The target is H/ACA ribonucleoprotein complex subunit 2.

Target sequence: MGTEIVVNPKAYPLPDAQLTITILDLIQQAANYKQLKKSANEATKTLNRGISEFVVMAADIESLEILLHLPLLAEDKNVPYVFVPSKQALGRACGVTRSVIACSVTSIEGS

Starting minibinder sequence: NREIRRLFVILIRLFREVIRLERKIARAEERGDYRAAARYRREAEEIEEEISEVLEELEEAQERERRAAAQ

Structure prediction before any mutation:
Amino acid sequence: MGTEIVVNPKAYPLPDAQLTITILDLIQQAANYKQLKKSANEATKTLNRGISEFVVMAADIESLEILLHLPLLAEDKNVPYVFVPSKQALGRACGVTRSVIACSVTSIEGS
Amino acid sequence: NREIRRLFVILIRLFREVIRLERKIARAEERGDYRAAARYRREAEEIEEEISEVLEELEEAQERERRAAAQ
């Protein structure tokens, strides 16, 4: 049997419910201002480009390993990151009807 | 709305600090340095209170904009 990944310890930090609500509200506002990228691949690109302000990931995915490069990359780029408990809630905050497993709030582009 | 954008920037800045403190708390607890963890937690609580205050201002600014748009 393969090694079971312990999701809760590796999905850290996982803030309390009140802070999670505030995070999701911020994500929704970032989407409204077009300062949001809505996938793990796009989040990776924003980190590499140096335009990510912070990264949010979902903790309730079946295989958390697919996201774990994001915390490492964020730490390397000195960008904060956090998990929220529900990929469905993150999707709603991002303004889509599907689940979202990772997103990145970006710097304001010139308008 | 310029006020809403400024409050959003402030919220992002405060939120980045809280997230950084949460990681420091985790690292301190992992190494057994519970005095440091307690200090970081107090700092995080202070910033969370500030976030609540700014969020209230943001909600009020958004409500004013909604009322203006509804007229």

All structures and binding changes here come from a computational model that predicts and assesses interfaces, and none is measured.

The first round tries R20Y+R23F in the binder's first helix, and the pair is predicted to be neutral. Binder R20 has no steady partner, whereas the tyrosine forms a hydrogen bond with target N78. Binder R23 only grazes target E75, P80 and Y81, while the phenylalanine rests against target Y12, P13 and Y81. The new contacts bring no net gain, though opposing effects could be hidden within the pair. The starting design remains the running best.

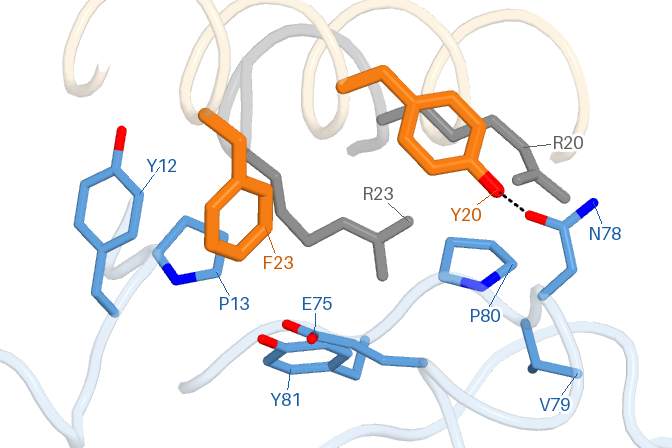
R20Y+R23F, with old side chains in gray, new ones in orange, and target residues including Y12, P13, N78 and Y81 in blue. Only one of the repeated predictions is pictured each time, with dashes for its possible hydrogen bonds; the description keeps to bonds found in a majority of the models.

The second round makes F8L, also in the first helix, and predicted binding is stronger. The phenylalanine lies against target L26, Q29, A30 and Q35, and the smaller leucine trades these for target Y33. Elsewhere, binder R5 gains a hydrogen bond to target Q35, binder R16 settles against target E53, and binder R23 forms a salt bridge with target E75. Removing a bulky ring may let the whole helix sit more comfortably. F8L is carried forward.

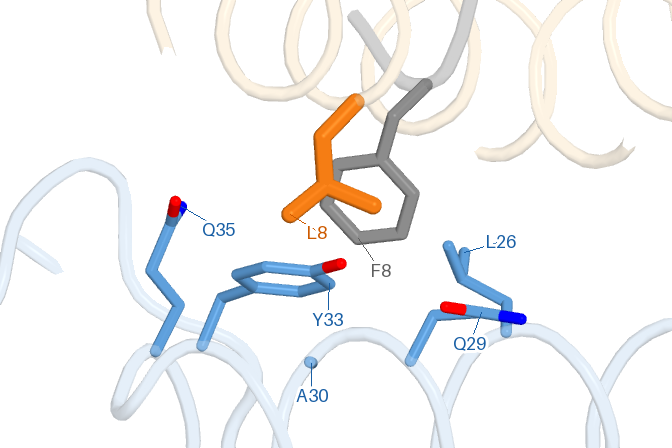
F8L beside target L26, Q29, A30, Y33 and Q35.

Next comes F15I+R23Q, which is expected to enhance affinity. At binder position 15, isoleucine keeps the ring's contacts with target L26 and F54 but loses T22 and I23. At position 23, glutamine gives up the arginine's salt bridge to target E75 and hydrogen bond to target Y81, and lies against target P13, which binder E22 now reaches too. Because the edits arrive together, this round cannot credit either one. Both join F8L in the running best.

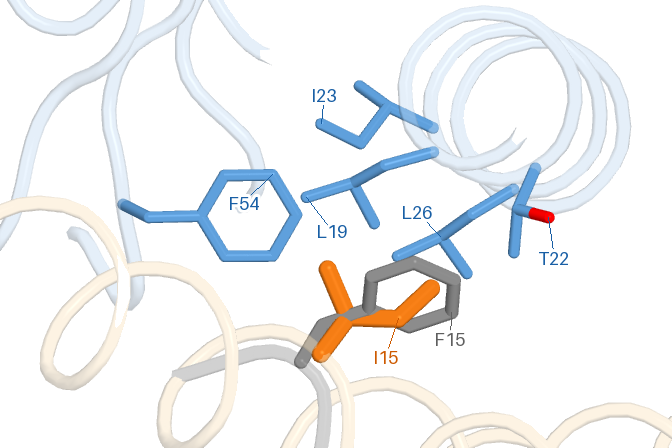
F15I among target L19, T22, I23, L26 and F54.

With Q62M, in the binder's second helix, predicted binding is much weaker. The glutamine forms hydrogen bonds with target Q29 and Y33, and the methionine variant cannot be placed on the target with confidence. Methionine is similar in size but lacks the amide, which suggests that this site needs a polar partner. The running best keeps Q62.

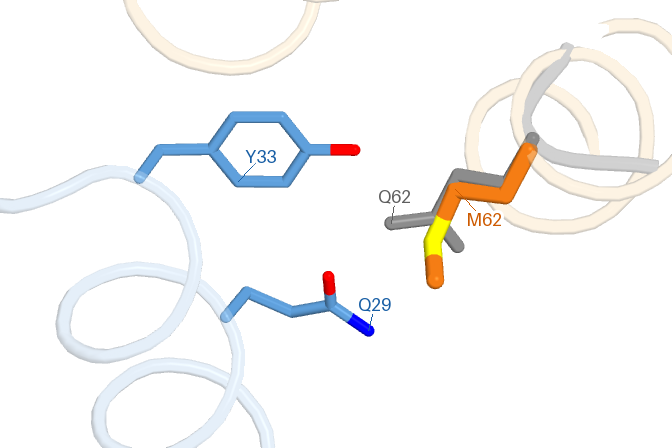
Q62M laid onto the earlier design's pose, next to target Q29 and Y33.

E48R, a charge reversal in the second helix, leaves predicted binding about the same. The glutamate only brushes target L19, while the arginine leans on that leucine and forms a salt bridge with target D16. One possible reason for the lack of gain is that an exposed ion pair barely repays the cost of shedding water and fixing a flexible side chain. The edit is not kept.

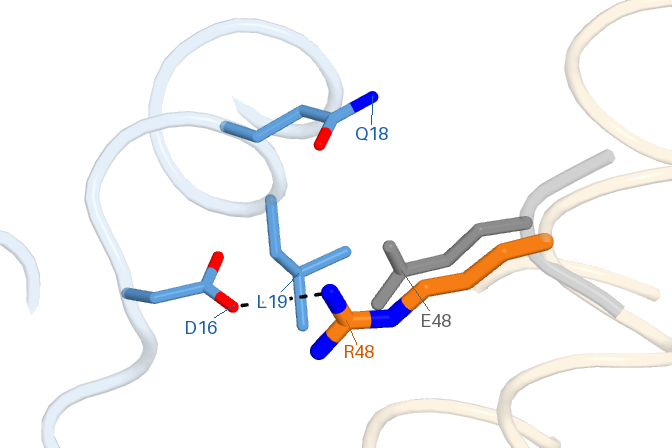
E48R near target D16, Q18 and L19.

Back in the first helix, R16I is predicted to be strongly deleterious. The arginine does two jobs, lying along target E53 and P80 and pairing its positive charge with E53. Isoleucine is short, branched and uncharged, and the variant has no reliable modelled complex. The loss of both reach and salt bridge is a likely cause, and binder R16 stays.

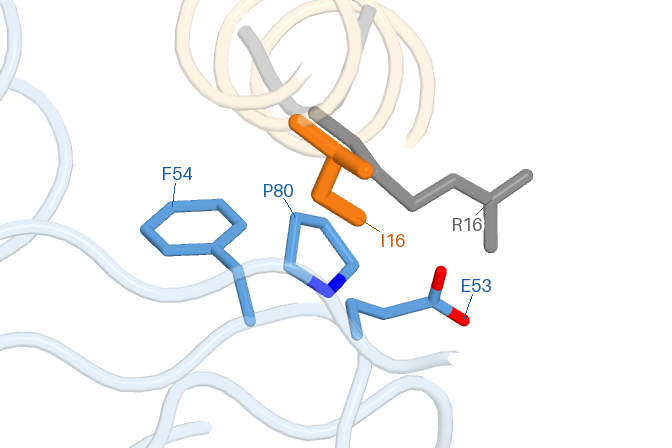
R16I superimposed on the earlier design's pose, with target E53, F54 and P80.

The following round tries I12L, which is expected to reduce affinity sharply. The isoleucine touches target L26, E53 and V105. Leucine keeps L26 and V105 but exchanges E53 for target F54, and farther along the helix binder E22 loses touch with target P13. The two side chains differ only in where they branch, so shape appears to matter here, although these modest contact changes do not fully explain so large an effect. The running best retains I12.

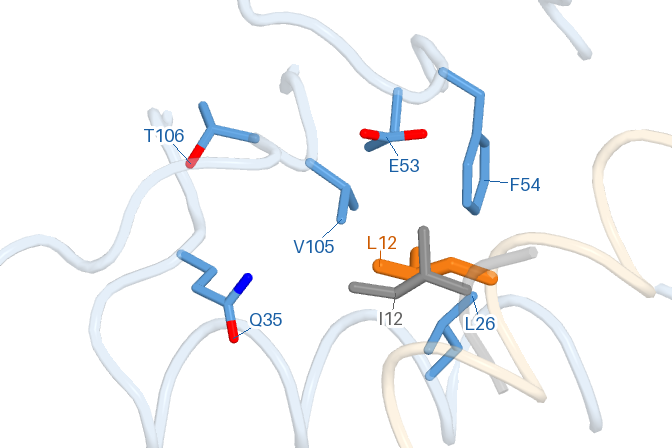
I12L surrounded by target L26, E53, F54 and V105.

I19A makes predicted binding far weaker. Binder I19 sits in a largely nonpolar patch formed by target F54, P80, Y81 and V82. With alanine, no dependable binding arrangement emerges. A lone methyl group probably cannot fill the space that isoleucine occupies, leaving the patch poorly covered. The edit is dropped.

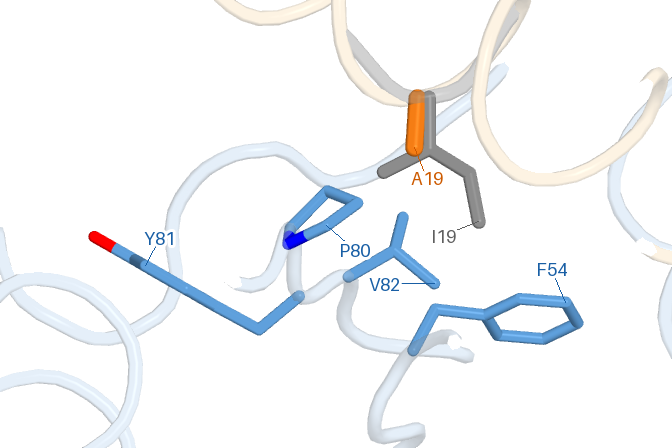
I19A laid onto the earlier design's pose, facing target F54, P80, Y81 and V82.

R16L is expected to reduce affinity greatly. The arginine's contacts with target E53 and P80 again give way to a complex too uncertain to interpret. Leucine suits a helix better than isoleucine does, yet the two fare alike, which points to the missing charge and length more than to helix stability. The running best is unchanged.

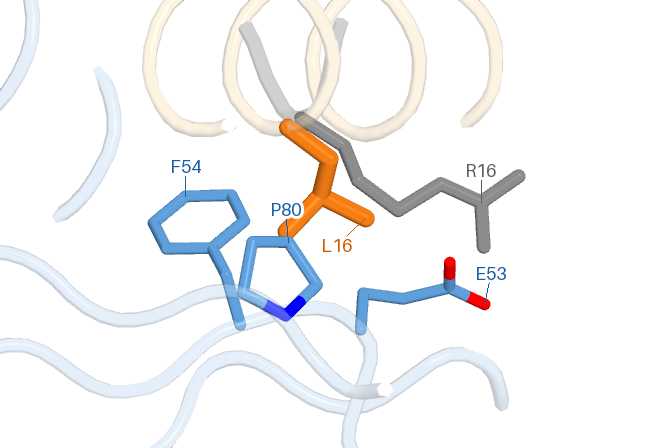
R16L superimposed on the earlier design's pose, beside target E53, F54 and P80.

For V18M, predicted binding is weaker. Valine and methionine both touch target L19, so the longer side chain finds no new partner, and binder E22 loses its contact with target P13. The extra length may disturb the neighbouring fit while offering nothing in return. Binder V18 is retained.

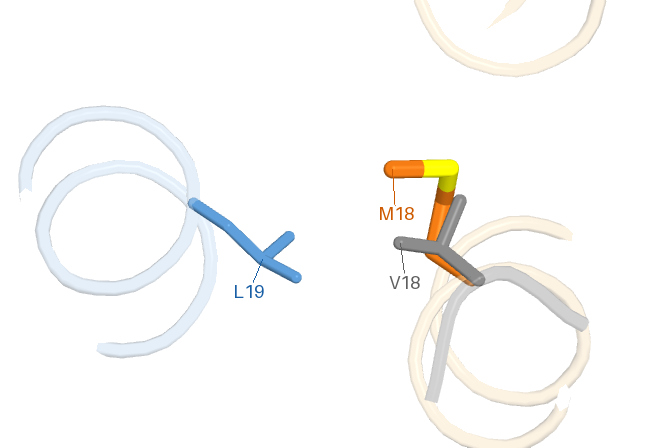
V18M next to target L19.

The next edit, L8Y, is predicted to be highly deleterious. The leucine rests on target Y33, whereas the tyrosine turns to target L26, A30 and V105. The changes spread along the helix: binder I12 gains target F54 and binder I15 gains target I23, but binder I19 loses target F54 and Y81, and binder R20 loses target P80. Taken with F8L, this suggests that an aromatic ring at position 8 compromises the fit of the rest of the helix. Leucine stays.

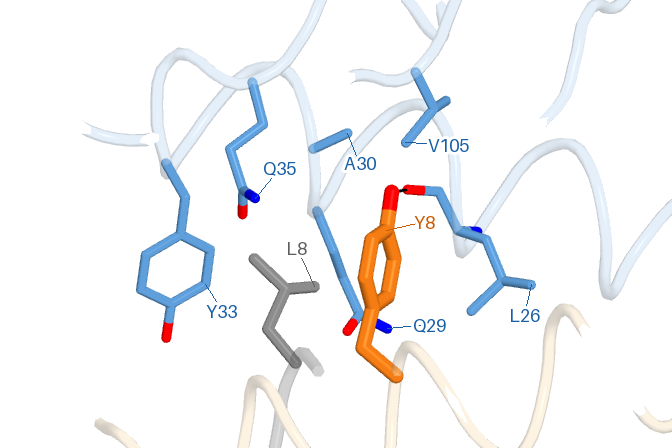
L8Y among target L26, A30, Y33 and V105.

In the second helix, L58Y is predicted to be beneficial. The leucine simply touches target Q29, and the tyrosine preserves that contact while adding a hydrogen bond to the same residue. Binder I15 also gains target I23, while binder L11 parts from target L26. Tyrosine plausibly suits a glutamine neighbour because it offers both a broad surface and a polar group. The running best now carries F8L+F15I+R23Q+L58Y.

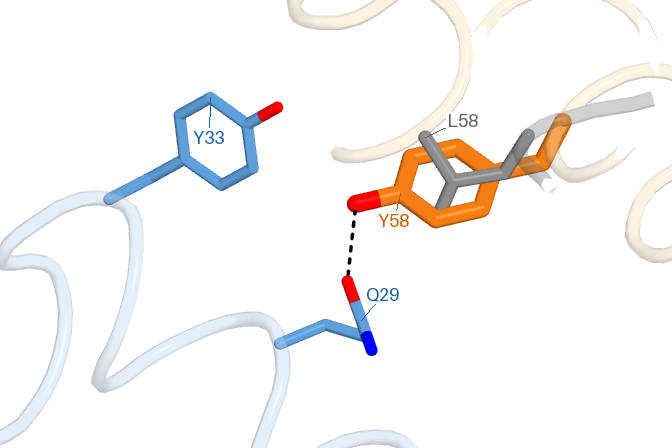
L58Y alongside target Q29 and Y33.

I19A is then tried on this updated design, where it is expected to reduce affinity severely. The isoleucine still contacts target F54, P80, Y81 and V82, and the alanine variant again cannot be positioned reliably. The hydrogen bond from binder Y58 apparently cannot make up for uncovering this patch, so binder I19 remains.

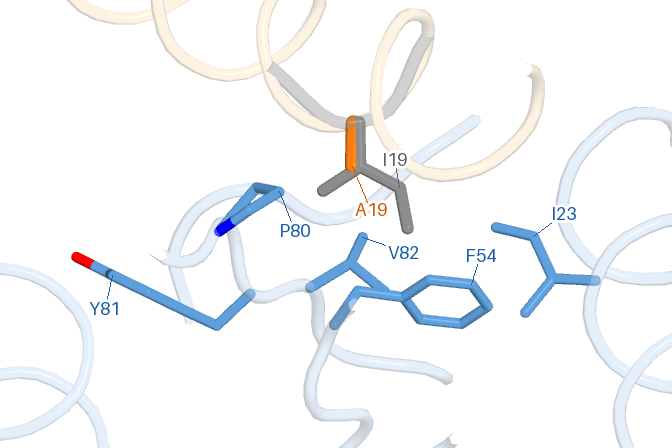
I19A placed on the earlier design's pose, with target I23, F54, P80, Y81 and V82.

V18L gives weaker predicted binding. Like the valine, leucine touches target L19, but binder I15 loses its contact with target I23. Both methionine and leucine therefore enlarge this side chain and cost a contact elsewhere, which suggests that the space is best filled by something compact. The running best keeps valine.

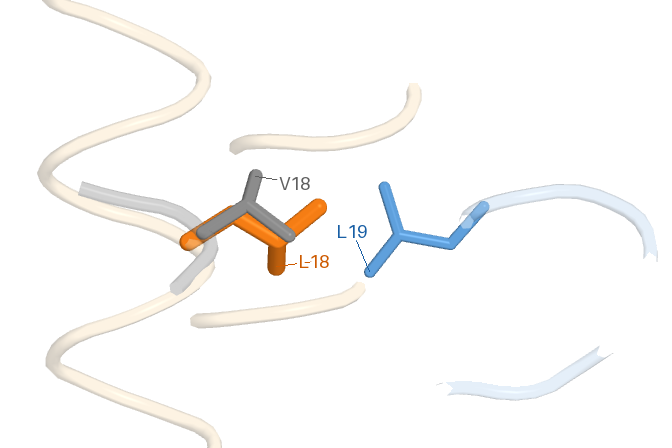
V18L beside target L19.

The round that follows tests R16Y, and the edit is predicted to be deleterious. Tyrosine keeps the contact with target P80 but loses target E53 and the salt bridge, and the binder shifts on the target. Binder L8 moves from target Y33 to V105, binder I12 leaves target L26 and V105 for P80, and binder I15 picks up target L19. The penalty is smaller than with isoleucine or leucine, perhaps because the ring can still cover the proline. None of these uncharged residues matches arginine, which stays.

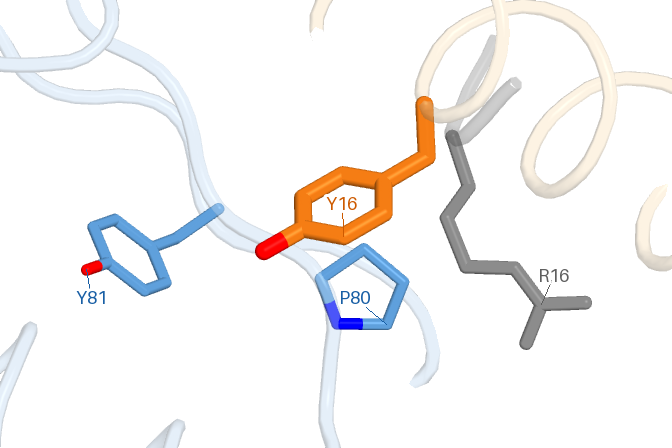
R16Y with the old binder laid onto the new pose, near target P80 and Y81.

On its own, R20Y is expected to reduce affinity. In the running best, binder R20 lies against target P80. Tyrosine maintains that contact and forms a hydrogen bond with target N78, so the contacts do not explain the decline. The neutral first round included R23F and used a different background, a reminder that a pair's outcome need not hold for one of its members. The edit is set aside.

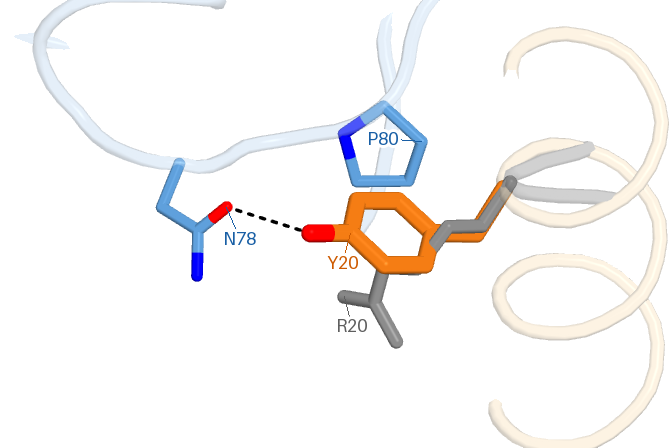
R20Y next to target N78 and P80.

I15F returns the starting residue to binder position 15, and predicted binding is stronger. The isoleucine contacts target I23, L26 and F54, and phenylalanine covers all of these while extending to target T22. Binder E30 also gains a hydrogen bond to target Y12. The larger ring seems to fill this hydrophobic site more completely. That hints that R23Q drove the earlier gain from F15I+R23Q, although L58Y has since changed the background. I15F is carried forward.

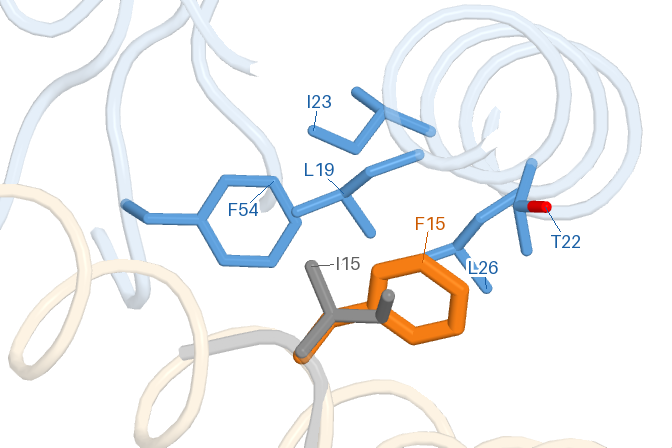
I15F among target L19, T22, I23, L26 and F54.

E22R, a charge reversal in the first helix, is predicted to be deleterious. The glutamate lies against target P13 and L19, and arginine keeps only L19. The hydrogen bond between binder E30 and target Y12 disappears, while binder L8 gains target Q29. The longer, positive side chain may unsettle this end of the helix, though the glutamate has no salt bridge with the target to lose. Binder E22 is kept.

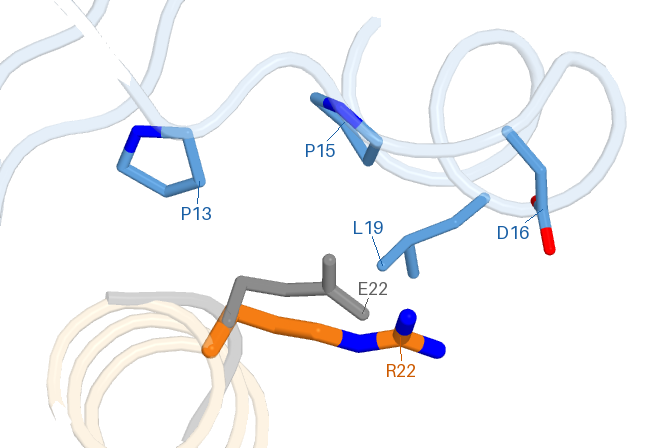
E22R near target P13, P15, D16 and L19.

With E22Y, predicted binding is weaker than for the running best. Tyrosine retains the glutamate's contacts with target P13 and L19 and adds target P15, so lost contacts cannot account for the result. Arginine and tyrosine are both larger than glutamate and both remove its negative charge, and either change could matter. The edit is not adopted.

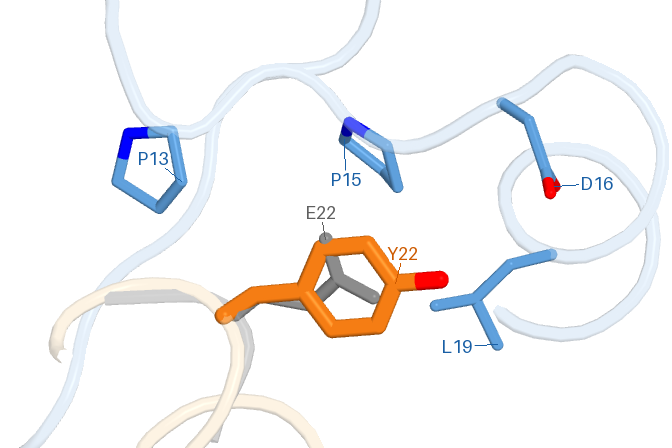
E22Y beside target P13, P15, D16 and L19.

The best design of the series differs from the start by F8L+R23Q+L58Y. Its predicted binding is much stronger than that of the starting design, and its interface is modelled with confidence.

Final sequence: NREIRRLLVILIRLFREVIRLEQKIARAEERGDYRAAARYRREAEEIEEEISEVLEEYEEAQERERRAAAQ

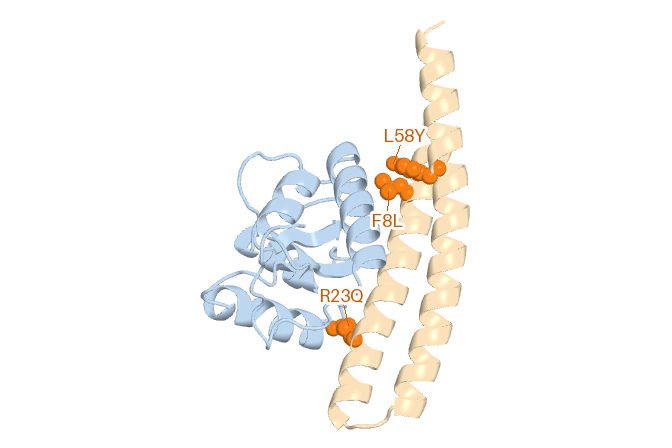
The whole final complex, with the target in pale blue, the binder in pale orange and the side chains that differ from the start as orange spheres.

Against this target, the predictions favor a binder whose first helix presents a closely fitted hydrophobic stripe. Its centre is isoleucine at position 12 against target L26, E53 and V105, phenylalanine at 15 against target T22, I23, L26 and F54, and isoleucine at 19 against target F54, P80, Y81 and V82. The flanks do best with moderate or small side chains: leucine at binder position 8 beside target Y33, and valine at 18 beside target L19.

Around that stripe, the predictions favor particular polar residues. Binder R16 pairs with target E53, and binder R20 touches target P80 and, in the final model, forms hydrogen bonds with target N78. Binder E22 and Q23 lie against target P13, though the case for glutamine is indirect. From the second helix, binder Y58 and Q62 both offer hydrogen bonds to target Q29.

The changes that the predictions disfavor in the binder are an aromatic ring at position 8, leucine at 12, an uncharged residue at 16, extra bulk at 18, alanine at 19, tyrosine alone at 20, arginine or tyrosine at 22, and methionine at 62. An added hydrogen bond or salt bridge does not by itself ensure stronger predicted binding, so each edit is best judged by how the whole interface responds.